An asparagine, polar in a neighborhood rich in leucines, sat within the largely helical site on the target, PHIKZ252. Facing it was a 63-residue minibinder with two helices joined by a loop.

Target sequence: MKYVFSLIITMVAMSVNAQPVTVSSCYVLHSLAKNMVQFYTNGGEPLEMYAILQDELSIAIDKNQSDKALAINIALDNVDVIYQNLTDPALKLLAKSEGSDLGEMLTEKLSNGCFNIVGEELYDN

Starting binder: LKARNKKVVLDLLWYSLDLKAYQVKYERGIKPEENLRKIKETQAKIAAAREEADEFAAILKAL

Modelled complex:
Amino acid sequence: MKYVFSLIITMVAMSVNAQPVTVSSCYVLHSLAKNMVQFYTNGGEPLEMYAILQDELSIAIDKNQSDKALAINIALDNVDVIYQNLTDPALKLLAKSEGSDLGEMLTEKLSNGCFNIVGEELYDN
Amino acid sequence: LKARNKKVVLDLLWYSLDLKAYQVKYERGIKPEENLRKIKETQAKIAAAREEADEFAAILKAL
Repeated sequence: MKYVFSLIITMVAMSVNAQPVTVSSCYVLHSLAKNMVQFYTNGGEPLEMYAILQDELSIAIDKNQSDKALAINIALDNVDVIYQNLTDPALKLLAKSEGSDLGEMLTEKLSNGCFNIVGEELYDN
Repeated sequence: LKARNKKVVLDLLWYSLDLKAYQVKYERGIKPEENLRKIKETQAKIAAAREEADEFAAILKAL
């Protein structure tokens, strides 16, 4: 039993499990992904990103913004994986050799995955 | 050659995001047998793609 404690994520997940993914959530997620990429590119680290997103989640919950809260929860689940891919020396070198923007590729893949499941509950598939 | 490098990058990005989603579902008890199978399959795909990515990166570094 590896991660018994994701108290903040668990609280949001209980709310999120009852709600389908919407187009609005995916537009918010696209913006969050771009912001995460920019933050890491400027030298930010995952722990700082977690703190920022957890604060934004609390505000979204307080304002009853369920679409935004869902998008922030998805972003929280992907804080580490985005950082790991963005800072991977092999991926950076390969993307550079192709003339590709690794951050843009990550942003588009995450948001496209979200749009592909609009109308479905996030963790039902 | 260049298409191969782009494919390896895209595969690792897709597989790592898929793996995270399957891990979250498994941790929450959602379809645990199905998601455990998907975790193992995706981990194998990541290992193969990473080995290829490391090989290509090493060739580029030597240039």

The binder's first helix ran past that asparagine, Asn85, reaching from the target's Glu98 to its Tyr123, while the second lay near the target's Asp88 and Leu93. Throughout, positions up to 63 refer to the binder and higher ones to the target. Every structure and every effect on binding came from a computer model's assessment of the interface, and none was measured.

The first candidate, p.Leu13Tyr/p.Lys25Tyr, scored far below the starting design. The binder's Leu13 had nestled among the target's Asn85, Leu102, Met105 and Leu106, while Lys25 had touched Tyr123 and hydrogen-bonded to the backbone of Asn125. No reliable complex emerged. A tyrosine may have been too bulky for the leucine's niche, though either mutation could have contributed.

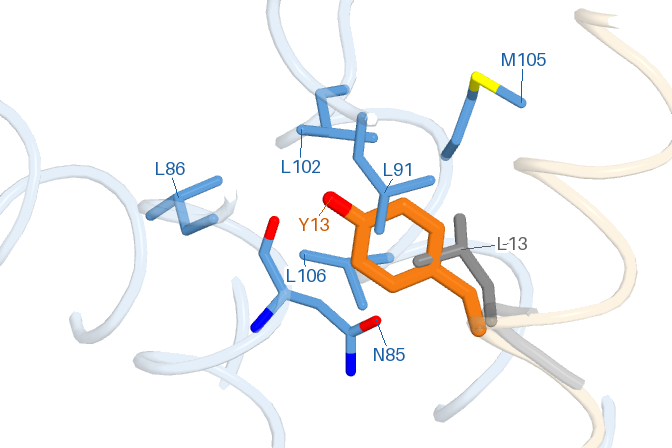
The p.Leu13Tyr variant overlaid on the earlier pose, with the old side chain gray, the new one orange, and target residues including Asn85, Met105 and Leu106 blue. These views use one predicted model apiece and draw its polar contacts as dashes; the text counts only contacts that most of the models share.

On the second helix, p.Arg50Tyr was predicted to diminish binding. Arg50 had formed a salt bridge with Asp88 in a target loop. The variant could not be placed with confidence, plausibly because a neutral tyrosine could not replace that charge pairing.

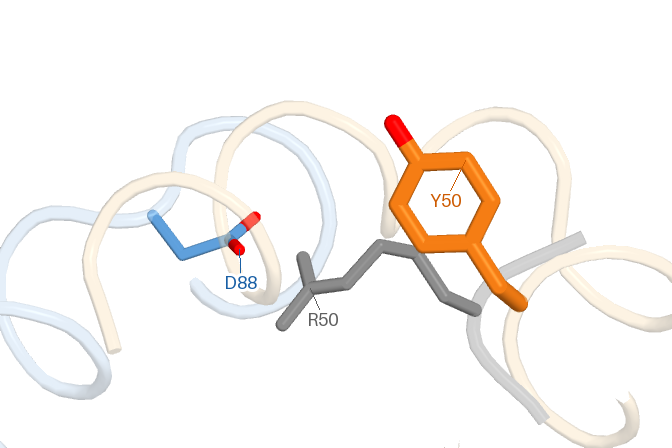
The p.Arg50Tyr variant superimposed on the earlier pose beside the target's Asp88.

With p.Phe56Leu, predicted affinity was higher. The phenylalanine on the second helix had only grazed the target's Leu94, whereas leucine settled against it, and the binder's Lys31 gained contact with Asn125. The smaller side chain may have been easier to accommodate than a rigid ring. This became the best design so far.

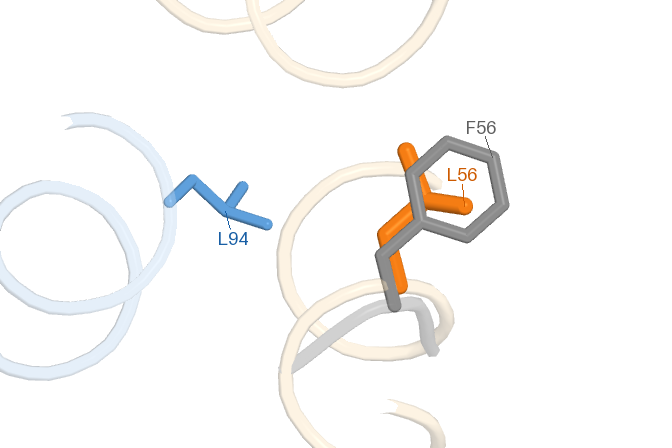
The p.Phe56Leu mutation next to the target's Leu94.

The pair p.Lys31Ala/p.Leu60Val scored about level with that design and was not kept. In the binder's loop, alanine gave up the contact with Asn125. Val60 retained the target's Leu93 but no longer reached Leu94 or Ser97, while Leu17 picked up Val81. The lost contacts were apparently either minor or compensated.

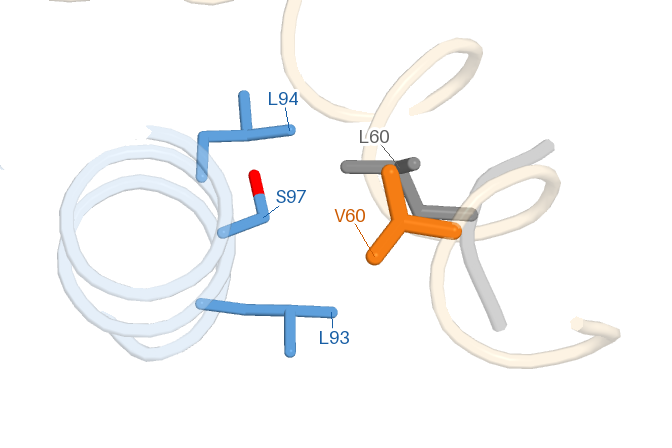
The p.Leu60Val mutation with the target's Leu93, Leu94 and Ser97.

Predicted affinity hardly moved with p.Leu56Lys, so leucine stayed. Lysine merely brushed the target's Leu94, against which leucine had packed. This suggested that the earlier gain at position 56 owed more to removing phenylalanine than to making that particular contact.

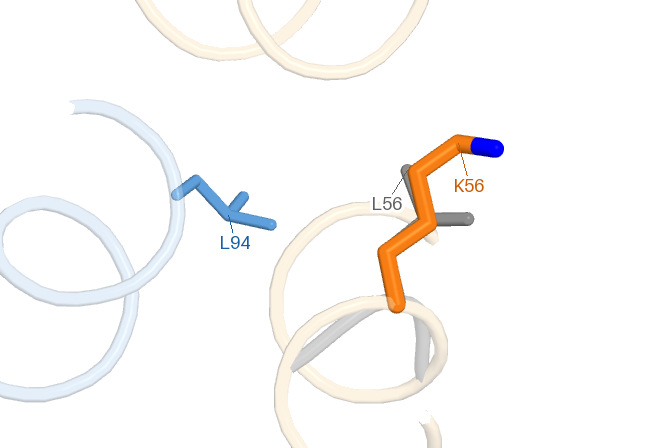
The p.Leu56Lys mutation beside the target's Leu94.

The candidate p.Arg50Lys/p.Ala57Ser was predicted to diminish binding sharply and yielded no trustworthy pose. Arg50 had paired with the target's Asp88, and Ala57 had rested on Ala90. Lysine preserved the charge but not arginine's reach or geometry, and serine brought a hydroxyl to a nonpolar contact. Either could have been costly.

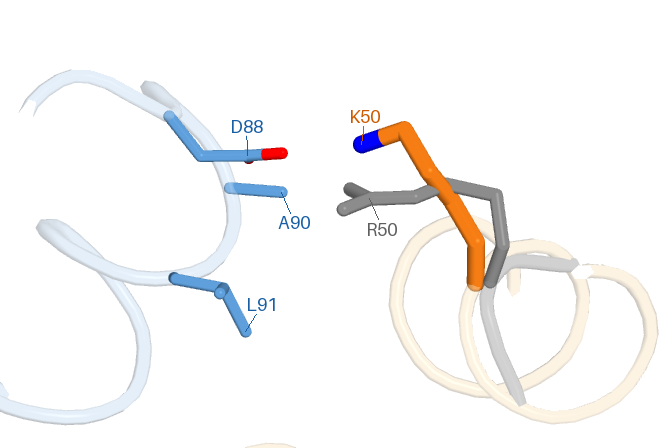
The p.Arg50Lys mutation laid onto the earlier pose near the target's Asp88, Ala90 and Leu91.

On the first helix, p.Lys6Arg/p.Ala21Lys scored below the best design so far. Arg6 kept lysine's contact with the target's Glu98, adding a salt bridge to it and a hydrogen bond to Ser100. However, the binder's Asn5 lost both its packing and its hydrogen bond with Glu98, and Lys21 scarcely met Tyr123, where alanine had rested.

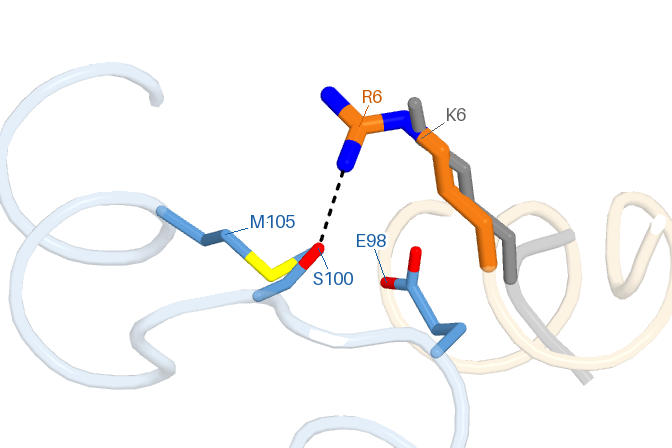
The p.Lys6Arg mutation among the target's Glu98, Ser100 and Met105.

Taken alone, p.Lys6Arg also gave lower predicted affinity, so the mutation at position 21 was not needed for a decline. Arginine again hydrogen-bonded to the target's Ser100, and Asn5 again parted from Glu98. The larger side chain may have gained its bond at the expense of its neighbor's fit.

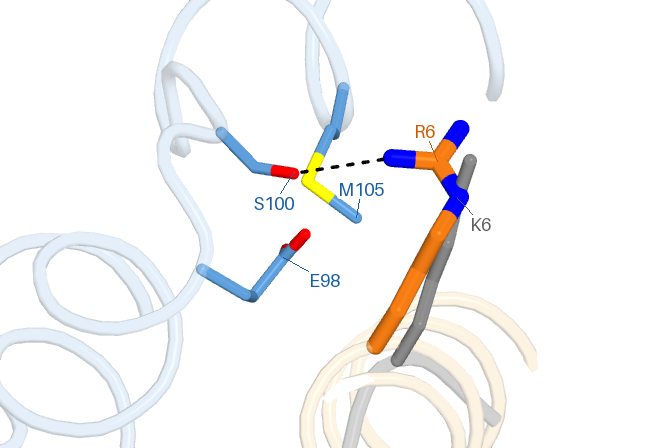
The single p.Lys6Arg mutation with the target's Glu98, Ser100 and Met105.

Midway along the first helix, p.Ser16Leu was predicted to diminish binding. Serine's hydrogen bond to the target's Asn85 gave way to leucine packing against Val81. Nearby contacts shifted too, with the binder's Leu13 trading Leu102 for Lys109 and Leu17 trading Lys109 for Gly113. The extra bulk seemed to displace the helix as well as remove a polar partner.

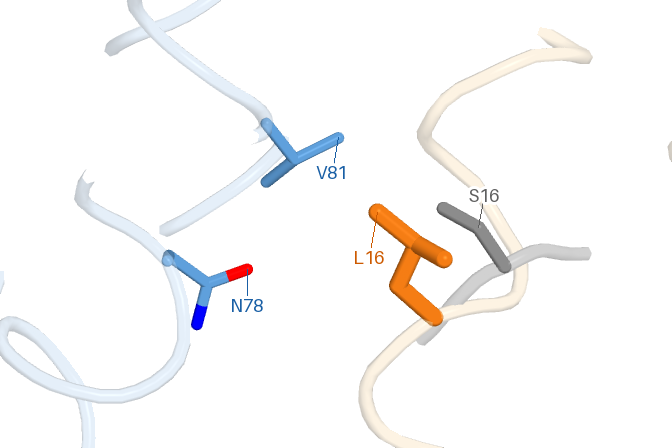
The p.Ser16Leu mutation near the target's Asn78 and Val81, with the old binder overlaid on the new pose.

For p.Leu13Tyr/p.Ala21Thr, predicted affinity was far lower, and the binder's placement was uncertain. Leu13 had occupied the patch around the target's Met105 and Leu106, and Ala21 had touched Tyr123. Tyr13 had now fared badly with different partners, making it the likelier cause, although it was never tested alone.

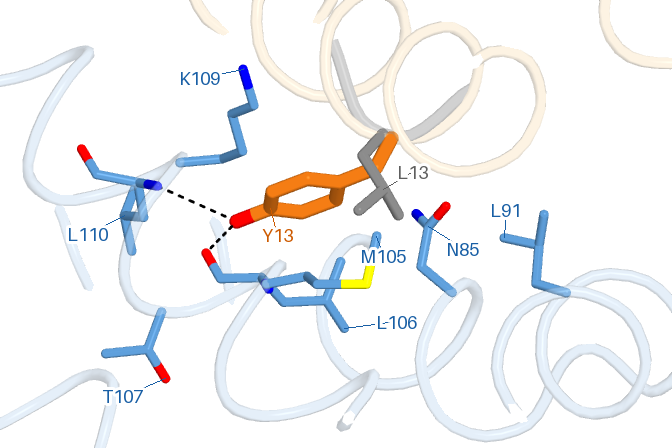
The p.Leu13Tyr mutation amid target residues including Asn85, Met105, Leu106 and Lys109.

The mutation p.Ala57Val scored far above the best design so far. Alanine had reached only the target's Ala90, but valine also engaged Leu93 and Leu94, probably filling spare room on that nonpolar surface with its added methyl groups. The binder's Leu17 and Lys20 gained contact with Val81, while Asn5 lost its hydrogen bond to Glu98, which therefore seemed dispensable. Val57 was carried forward with Leu56.

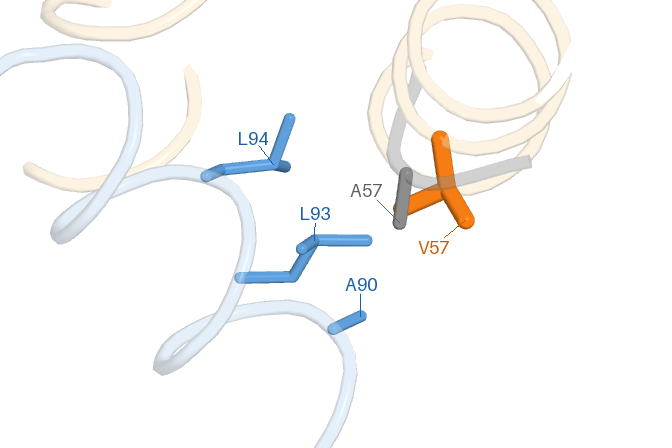
The p.Ala57Val mutation facing the target's Ala90, Leu93 and Leu94.

In this background, p.Leu60Val left predicted affinity essentially unchanged and was not adopted. Valine touched the target's Leu93 and Ser97 just as leucine had, while the binder's Leu56 and Lys61 gained contacts with Leu94 and Leu93, respectively. Either aliphatic side chain appeared adequate here.

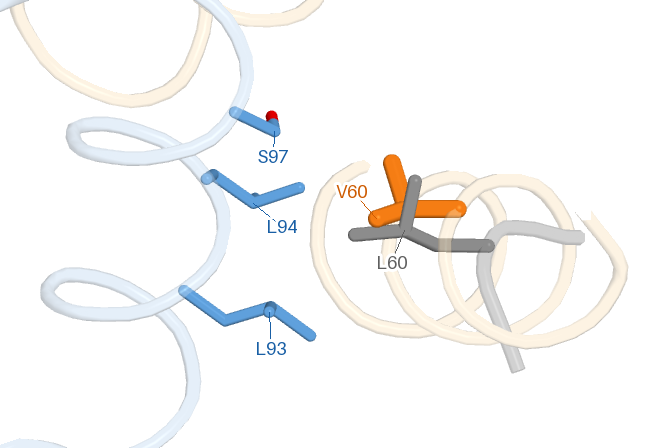
The p.Leu60Val mutation alongside the target's Leu93, Leu94 and Ser97.

Next, p.Val8Asp was predicted to diminish binding greatly, leaving no dependable pose. Val8 had only skimmed the target's Leu94, so its contacts did not explain the size of the effect. Aspartate might have destabilized the binder's first helix or been repelled by the target's nearby Glu98.

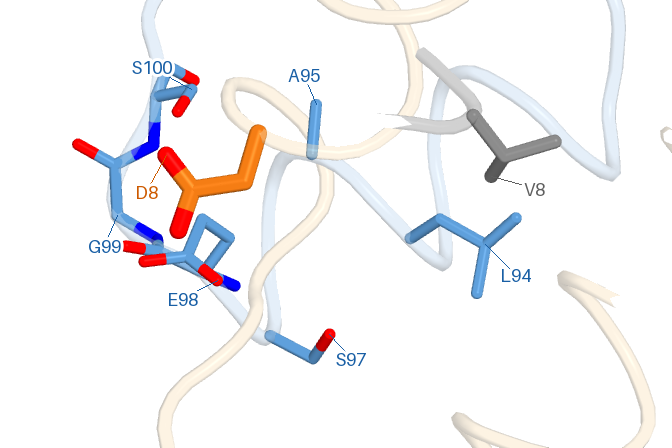
The p.Val8Asp variant overlaid on the earlier pose near the target's Leu94, Ser97 and Glu98.

Predicted affinity was much lower with p.Lys2Arg/p.Ser16Asp. Arg2 lay against the target's Glu98 as lysine had, and Asp16 kept the hydrogen bond to Asn85 while also touching Val81. Meanwhile, the binder's Leu17 and Lys20 lost Val81, and Lys6 lost Glu98. Placing a charge against a nonpolar valine was a plausible penalty, but the pair did not isolate it.

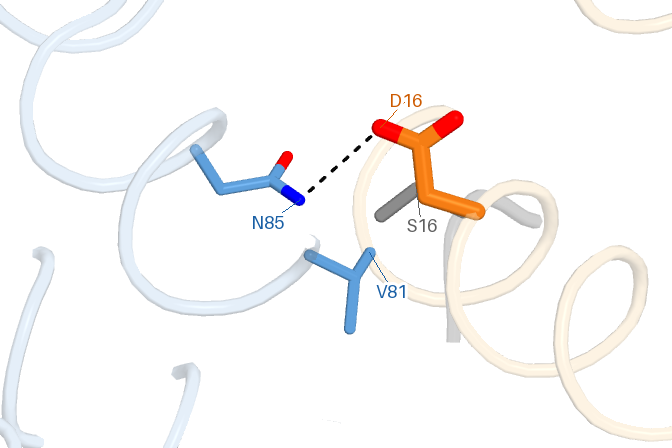
The p.Ser16Asp mutation with the target's Val81 and Asn85.

The candidate p.Ala3Lys scored on a par with the best design so far and was set aside. Neither side chain made lasting contact with the target from this spot near the start of the first helix, consistent with a position outside the interface.

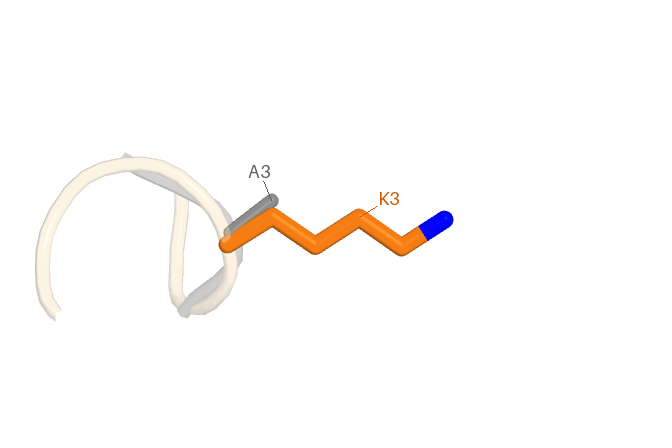
The p.Ala3Lys mutation, with no target residue near enough to be drawn.

Together, p.Lys6Leu/p.Leu10Ile scored far below the best design so far, and no convincing complex was found. Lys6 had leaned on the target's Glu98, and Leu10 on Met105. Losing a positive charge beside glutamate could have mattered, as could isoleucine's branching close to the helix backbone.

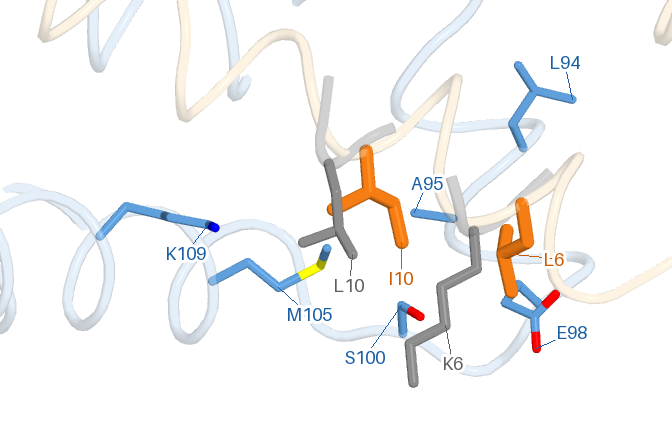
The p.Lys6Leu/p.Leu10Ile variant laid onto the earlier pose near the target's Glu98, Met105 and Lys109.

With p.Leu13Asn/p.Lys25Phe, predicted affinity was far lower and the pose unresolved. Asparagine put a short polar amide where leucine had met the target's Leu102, Met105 and Leu106, while phenylalanine replaced the lysine lying against Tyr123. The result fitted a need for leucine's size and hydrophobicity at position 13, although an aromatic ring at 25 also remained suspect.

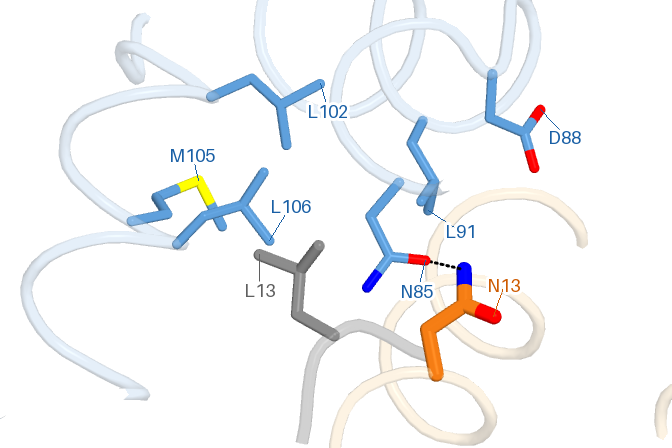
The p.Leu13Asn mutation among target residues including Asn85, Leu102, Met105 and Leu106.

At the end of the first helix, p.Lys25Arg/p.Arg28His was predicted to leave binding much the same and was not retained. Arg25 only brushed the target's Leu122 through Asn125, where lysine had packed against Tyr123. His28 lost both arginine's salt bridge to Asp77 and its contact with Tyr123. These peripheral interactions apparently added little, perhaps because water competed for them.

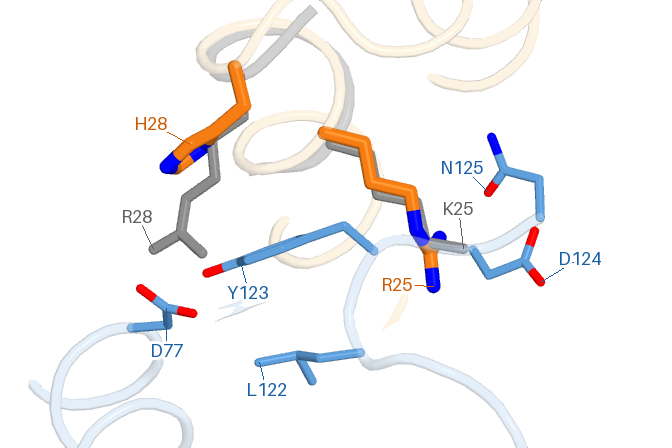
The p.Lys25Arg/p.Arg28His mutations beside the target's Asp77 and Leu122 through Asn125.

The pair p.Asn5Gln/p.Trp14Gln was predicted to boost binding and was kept. Gln5 preserved asparagine's contact with the target's Leu94 and hydrogen bond to Ser97, and the longer side chain also touched Glu98 and bonded to the backbone of Leu94. Gln14 lay against Lys109 as tryptophan had, but added a hydrogen bond to it. Better polar pairing probably outweighed the contacts lost by Leu17 with Val81 and Leu60 with Ser97, though neither mutation could be credited alone.

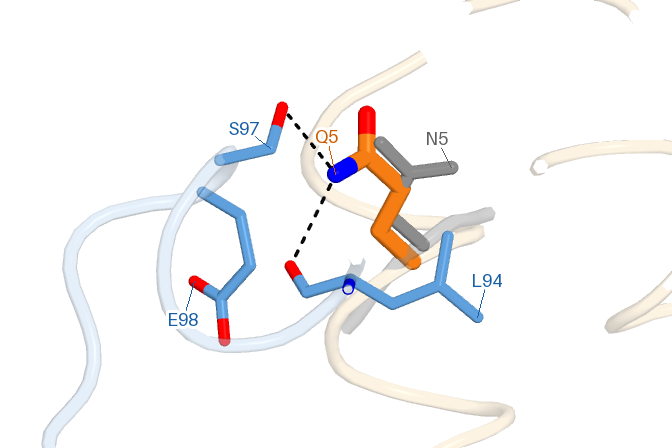
The p.Asn5Gln mutation with the target's Leu94, Ser97 and Glu98.

The best design overall carried p.Asn5Gln/p.Trp14Gln/p.Phe56Leu/p.Ala57Val. It scored far above the starting design, and its interface was predicted with confidence.

Final binder: LKARQKKVVLDLLQYSLDLKAYQVKYERGIKPEENLRKIKETQAKIAAAREEADELVAILKAL

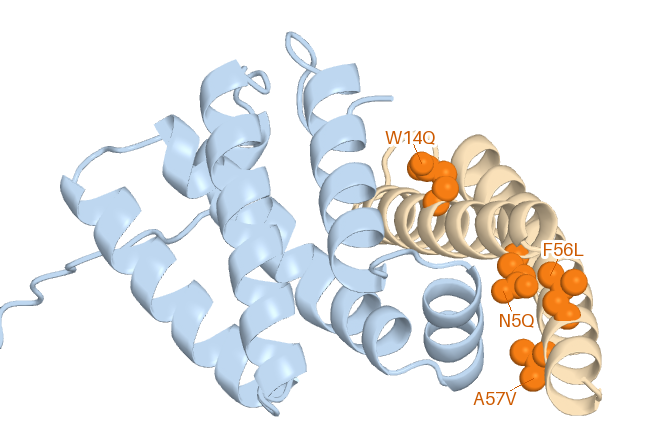
The whole final complex, with the target pale blue, the binder pale orange and the side chains that differ from the start as orange spheres.

Overall, the predictions favored a closely fitted aliphatic core. On the binder's first helix, Val9, Leu10, Leu12, Leu13 and Leu17 covered the surface around the target's Leu91, Met105 and Leu106. On the second, valine at 57 against Ala90, Leu93 and Leu94 gave the clearest single gain, and leucine or lysine at 56 was preferable to phenylalanine. Around this core they favored well-matched polar residues: a small serine at 16 for the target's Asn85, arginine at 50 for Asp88, and glutamines at 5 and 14, tested together, for Ser97, the Leu94 backbone and Lys109.

Predicted affinity was lower with arginine at binder position 6, aspartate at 8, leucine at 16 or tyrosine at 50, and far lower in every pair that replaced Leu13. Aspartate at 16, lysine at 50 with serine at 57, and leucine at 6 with isoleucine at 10 also looked best avoided, on evidence from pairs only. Positions 3, 28, 31 and 60 tolerated the mutations tried and appeared to offer more freedom.